# Designing a minibinder for a MobA-like NTP transferase domain

The chemical problem at this site is to cover exposed nonpolar side chains while accommodating the acidic and basic groups around them. The target is a bacterial MobA-like NTP transferase domain-containing protein, and the binder is a helical protein of 63 residues. Every structure and effect described here is a prediction, with no binding measurements behind it.

Target sequence: MTDGPIVIVLAAGRGTRFRTSGGDGSKLQADLHGKPVLDHVLAAVERSGLKHHVVRSADSDGMADSIAAGVRATATASGWLILPGDLPLIGEMSLHRVAKALAEQPVVVPTFEGNRGHPVGFARECFDALAALSGEAGAASVVQRYREQGRALLLPLDDPGILTDIDTLDDLQRVRDLLAVAR

Starting binder: MSFEERTEKRLRKLFKKLKEEGIPDRDMVVNVLLKMKKEYFNFSPKQKKQFKELFNKVREEFK

Each round substitutes residues in the incumbent, the best binder so far, and is judged against it.

## Helices 2 and 3 against the target's C-terminal end

Round 1 changes Arg59 to Lys and is predicted to destabilize the complex greatly. The arginine only grazes target Ala182 and Arg183, yet the variant has no reliable placement on the target. The charge is conserved, and such faint contacts do not explain the loss.

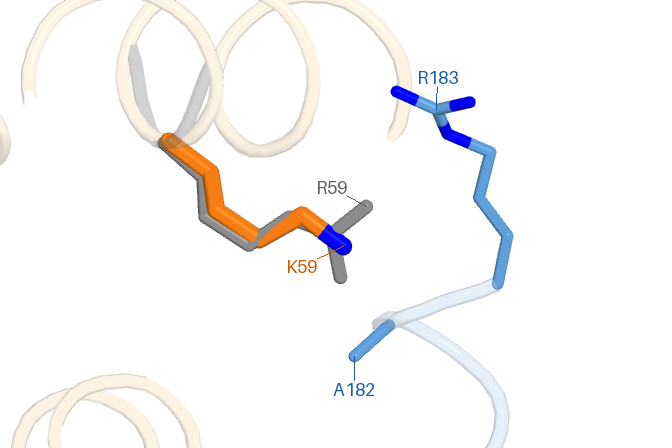
Arg59 to Lys near target Ala182 and Arg183, with the old side chain gray, the new one orange and target residues blue. Each close-up shows one of several predicted models, with close polar atoms joined by dashes; some don't hold up in repeat predictions, and the text doesn't count them.

Round 2 combines Leu33 to Glu with Lys37 to Val, and a large destabilization is predicted. Leu33 lies against target Leu178, Leu179 and Val181, while Lys37 also covers Leu178. The variant's position is unresolved. Burying a carboxylate here is probably costly, although the shorter valine may contribute.

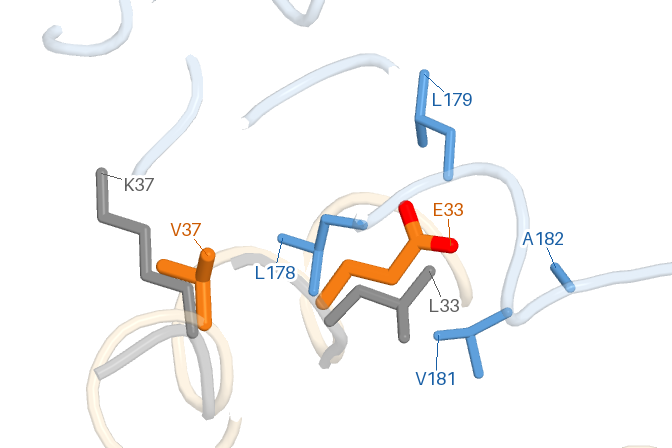
Leu33 to Glu and Lys37 to Val, with target Leu178, Leu179 and Val181.

In round 3, Val30 to Trp and Asn56 to Leu are predicted to destabilize the complex severely, leaving the binding mode uncertain. Val30 rests on target Leu89, where an indole may not fit. Asn56 hydrogen-bonds to the backbone of target Val181, which a leucine side chain cannot do. Either could be responsible.

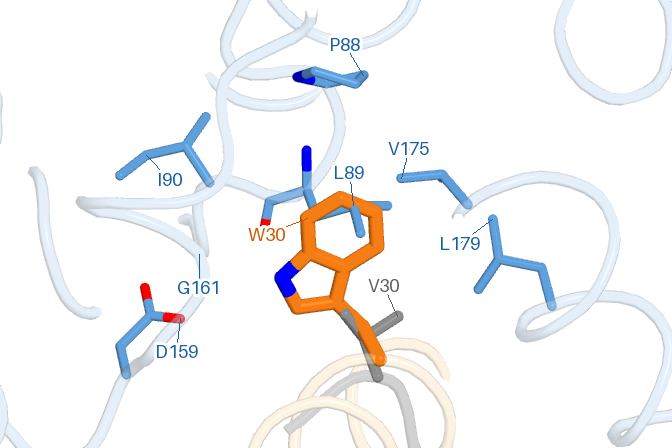
Val30 to Trp beside target Pro88, Leu89 and Leu179.

Round 4 tests Leu33 to Gly alone. The complex is predicted to be far less stable, with no dependable arrangement. Glycine removes the side chain covering target Leu178, Leu179 and Val181, and it also forms helices poorly; both effects plausibly matter.

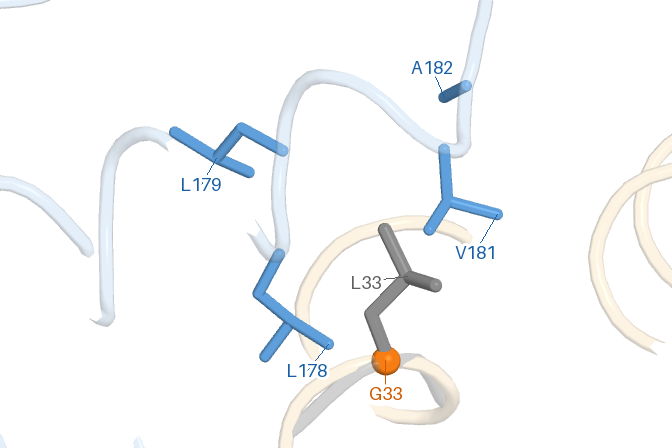
Leu33 to Gly opposite target Leu178, Leu179 and Val181.

## Helix 2 and its neighbors

Round 5 pairs Val29 to Ile with Tyr40 to Leu, which is predicted to stabilize the complex greatly. Position 29 still just brushes target Ala182. Leu40 keeps the tyrosine's contact with target Val181 but gives up that with Leu178, which binder Leu34 now reaches. Binder Asp27 gains a salt bridge to target Arg47, while binder Asn31 and Leu33 lose some packing. The helix may be settling differently. Both substitutions enter the incumbent, their separate contributions unresolved.

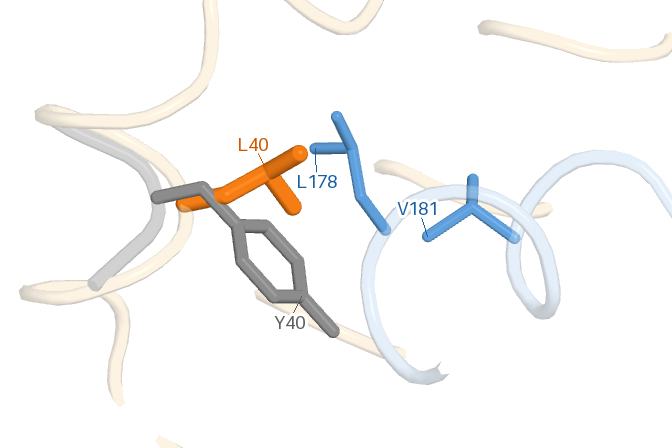
Tyr40 to Leu beside target Leu178 and Val181.

For round 6, Ile29 to Asn and Lys35 to Arg, the prediction is a large destabilization and an ill-defined complex. Binder Lys35 lays its chain across target Phe112 and Pro160 and forms a salt bridge with Asp158. A broader guanidinium may suit that space poorly, or the polar asparagine may weaken helix 2.

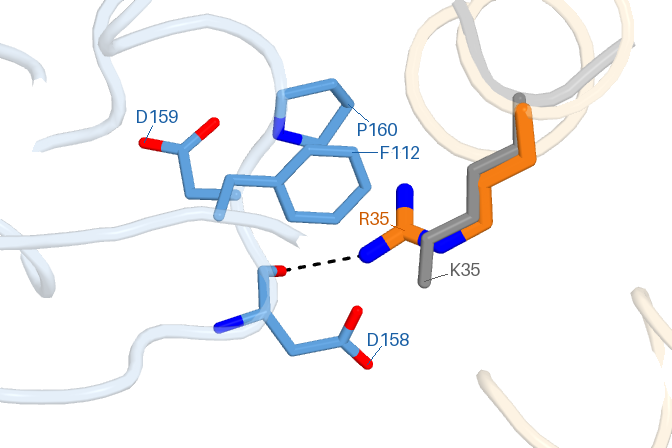
Lys35 to Arg among target Phe112, Asp158 and Pro160.

Round 7 brings Gly22 to Trp and Lys37 to Val, predicted to destabilize the complex sharply. Gly22 sits in a loop at the fringe of target Met93, and Lys37 lies on target Leu178. No trustworthy placement remains. The loop may need glycine's backbone freedom, but Val37 is again a possible cause.

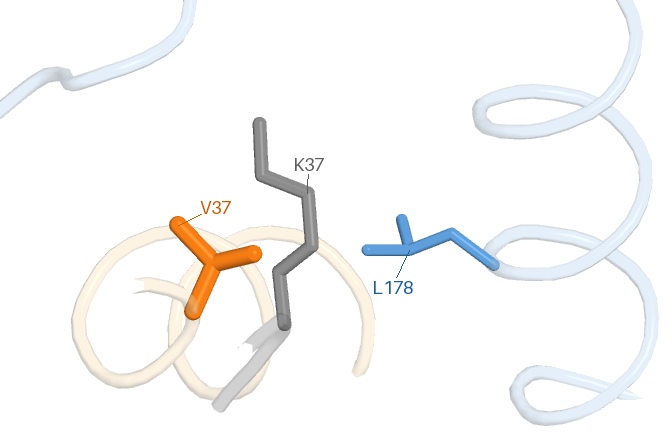
Lys37 to Val next to target Leu178.

Phe41 to Leu, in round 8, is also predicted to destabilize the complex greatly. Neither side chain makes a lasting target contact, but binder Phe55 loses its hold on target Val181. Phe41 may therefore act indirectly, supporting the binder's own helix packing.

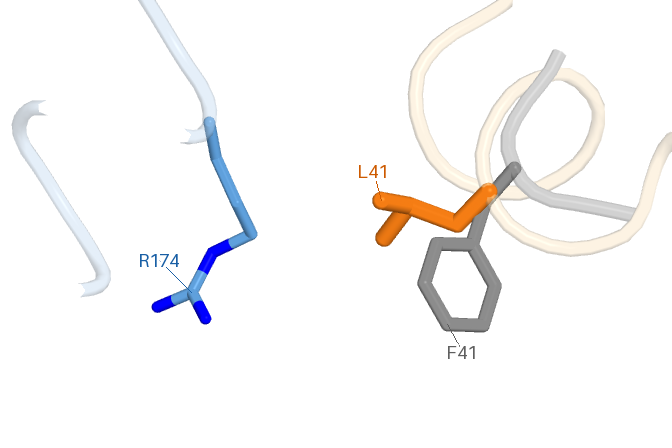
Phe41 to Leu, with target Arg174.

Round 9 makes Leu18 to Gln and Lys52 to Met, with a large predicted loss of stability and no settled binding geometry. Leu18 scarcely meets target Asp158, so a polar replacement may chiefly disturb the binder's fold. Methionine could in principle mimic the packing of Lys52 on target Val181, but it lacks the charge.

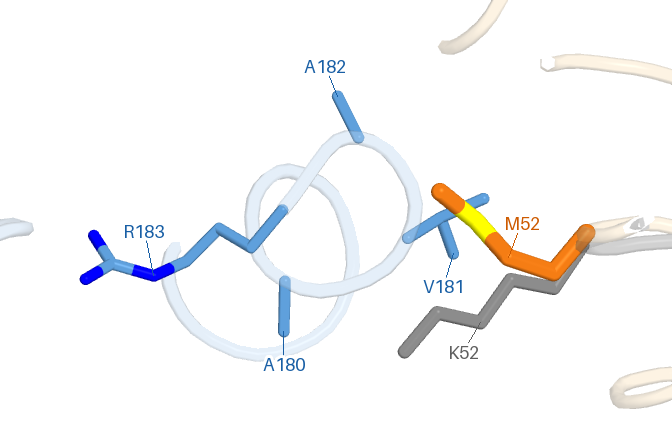
Lys52 to Met near target Val181 and Arg183.

## The charged edge at target Arg47 and Glu92

Round 10 changes Arg26 to Ser and is predicted to stabilize the complex. The arginine sits close to target Lys35 and Arg47, both positive like itself. Serine instead nestles against Arg47 and hydrogen-bonds to target Glu92, and binder Asp27 gains a hydrogen bond to the backbone of target Met93. Relief of repulsion probably outweighs the contacts lost by binder Ile23, Lys37 and Asn56. Ser26 is carried forward.

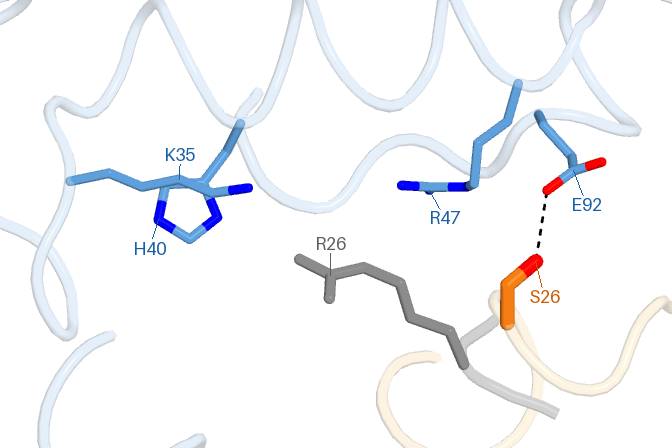
Arg26 to Ser among target Lys35, Arg47 and Glu92.

In round 11, Ser26 to Arg with Val30 to Arg is predicted to destabilize the complex. Arg26 forms a salt bridge with target Glu92, and Arg30 keeps contact with target Leu89 while hydrogen-bonding to the Pro88 backbone. However, both crowd target Arg47 with positive charge, and binder Pro24 and Asp27 lose contacts with target Met93. The new polar bonds apparently cannot pay for this.

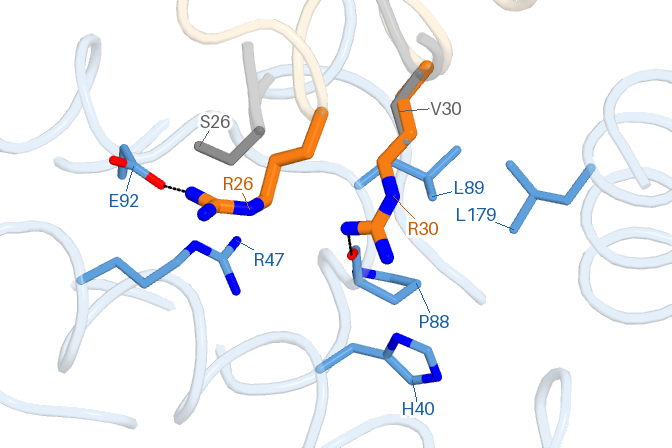
Ser26 to Arg and Val30 to Arg, with target Arg47, Pro88, Leu89 and Glu92.

## The nonpolar patch and its borders

Round 12 tries Leu33 to Ile and Arg59 to Tyr. A large destabilization is predicted, and the binder cannot be located with certainty. In the incumbent, Leu33 covers target Leu178 and Val181, and Arg59 hydrogen-bonds to the backbone of target Ala182. Isoleucine's branching may spoil the fit, or tyrosine may forfeit the bond.

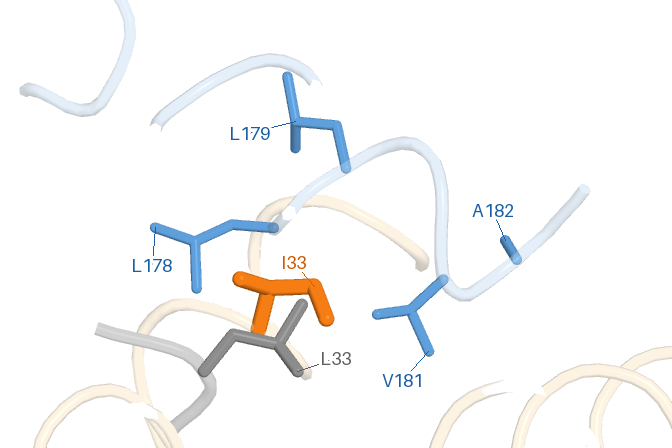
Leu33 to Ile facing target Leu178, Leu179 and Val181.

Ser26 to Tyr and Lys52 to Phe make up round 13 and are predicted to destabilize the complex heavily, leaving its geometry in doubt. One ring replaces the small serine beside target Arg47 and Glu92, the other a flexible chain on target Val181. Either may be too bulky.

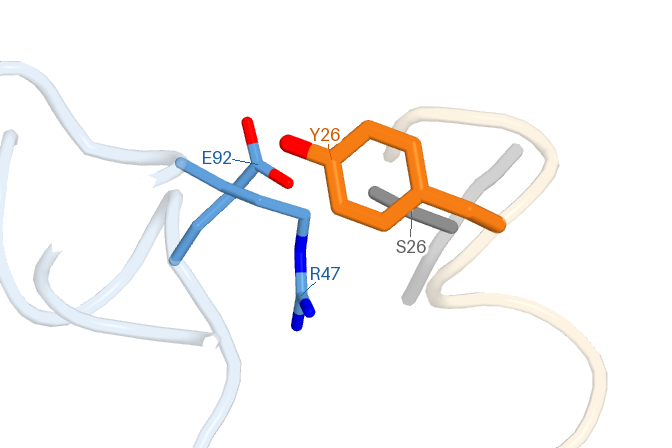
Ser26 to Tyr beside target Arg47 and Glu92.

Round 14 changes Leu40 to Tyr, restoring the starting residue, and the complex is predicted to be much less stable. Leu40 now only skims target Leu178 and Val181, yet the tyrosine variant has no clear placement. This suggests that leucine contributed in round 5, perhaps by leaving room for the helix to settle.

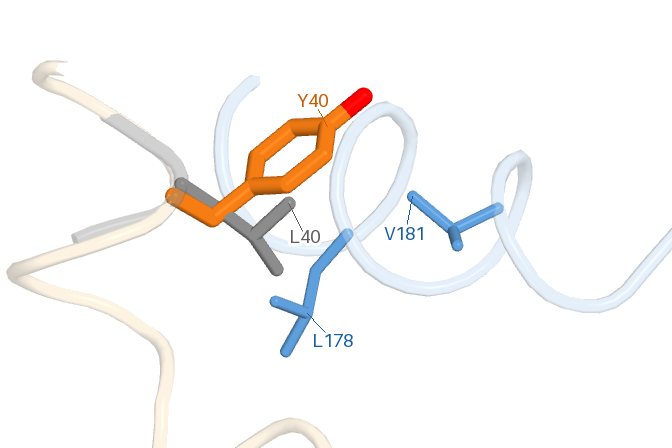
Leu40 to Tyr near target Leu178 and Val181.

With Glu21 to Asp and Phe55 to Ile, round 15 is predicted to destabilize the complex greatly and yields no convincing arrangement. Glu21 touches target Asp158 despite their like charges, and aspartate keeps that charge on a shorter chain. Isoleucine removes the ring resting on target Ala182. The two effects cannot be separated.

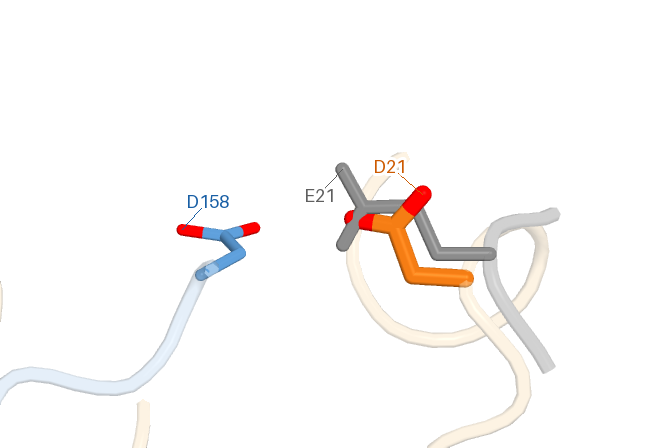
Glu21 to Asp next to target Asp158.

## Target Leu89, Met93 and Ala182

Round 16 combines Val30 to Pro with Asn56 to His and is predicted to stabilize the complex. Proline keeps the contact with target Leu89, a compact nonpolar fit that may offset its usual cost in a helix. Asn56 has only marginal contacts by now, whereas His56 hydrogen-bonds to the backbone of target Ala182, a bond that binder Arg59 gives up. Binder Leu33 trades target Val181 for Ala182, binder Lys52 also leaves Val181, and binder Ile23 regains target Met93. Both substitutions are kept, and the credit belongs to the pair.

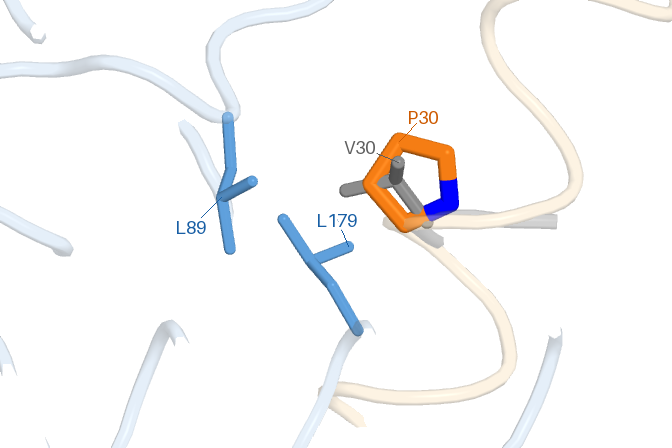
Val30 to Pro beside target Leu89 and Leu179.

In round 17, Gly22 to Ala and Lys52 to Phe bring a large predicted destabilization, with the binding mode undetermined. Gly22 lies at the margin of target Met93 and Arg97, and Lys52 now leans on target Arg183. Even a methyl group may strain the loop, or the ring may suit this exposed edge poorly.

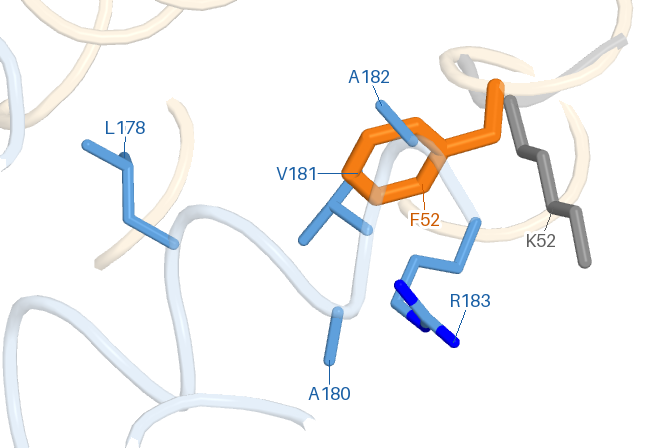
Lys52 to Phe near target Val181, Ala182 and Arg183.

Round 18 makes Ile23 to Val and Leu33 to Trp, predicted to destabilize the complex severely. No reliable structure of the pair emerges. Valine shortens the side chain touching target Met93, while tryptophan may overfill the space that Leu33 occupies against target Leu178, Leu179 and Ala182.

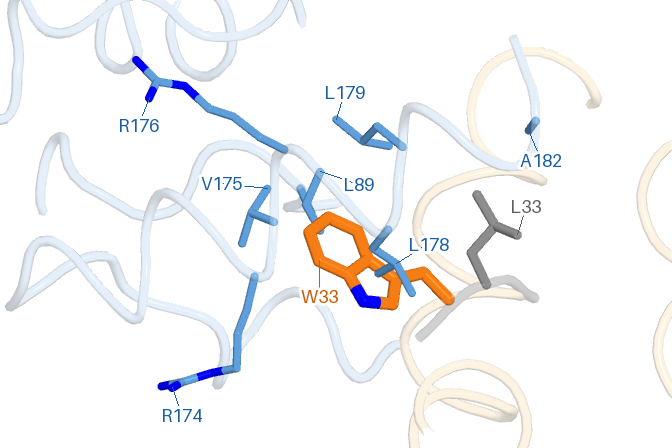
Leu33 to Trp among target Leu178, Leu179 and Ala182.

## The complete interface

The best design overall comes from round 16 and carries Ser26, Ile29, Pro30, Leu40 and His56. It is predicted to form a far more stable complex than the starting binder, and its interface is modelled with confidence.

Final binder: MSFEERTEKRLRKLFKKLKEEGIPDSDMIPNVLLKMKKELFNFSPKQKKQFKELFHKVREEFK

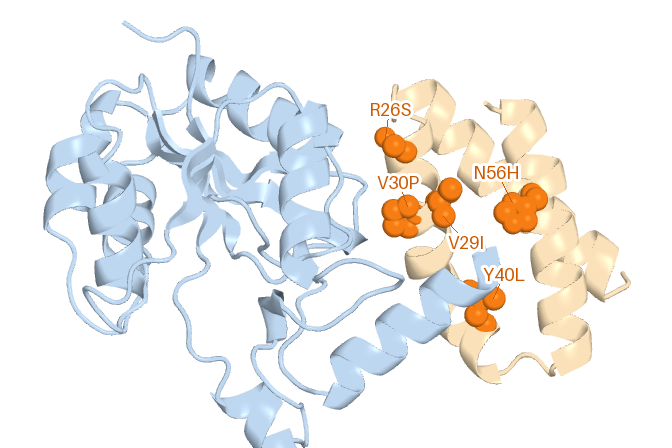
The final complex, with the target pale blue, the binder pale orange and side chains that differ from the start as orange spheres.

The predictions favor an aliphatic center on helix 2: Leu33 and Leu34 covering target Leu89, Pro160, Leu178 and Leu179, with a compact nonpolar residue at position 30. Every variant replacing Leu33 fares much worse, though only glycine is tested alone. Binder Phe51 and Phe55 extend this surface over target Val181 and Ala182.

At the edges, the predictions favor a small, neutral hydrogen-bonding residue at position 26, beside target Arg47 and Glu92. The best design also places binder Lys17 and Lys35 against target Asp158, and uses binder Asp27, Asn31 and His56 to hydrogen-bond to the target's backbone.

The predictions argue against positive charge near target Arg47, tyrosine in place of Leu40 and, less certainly, large rings at binder positions 26, 30, 33 and 52. They also favor keeping binder Phe41 and Arg59, where even conservative substitutions prove costly despite little direct contact.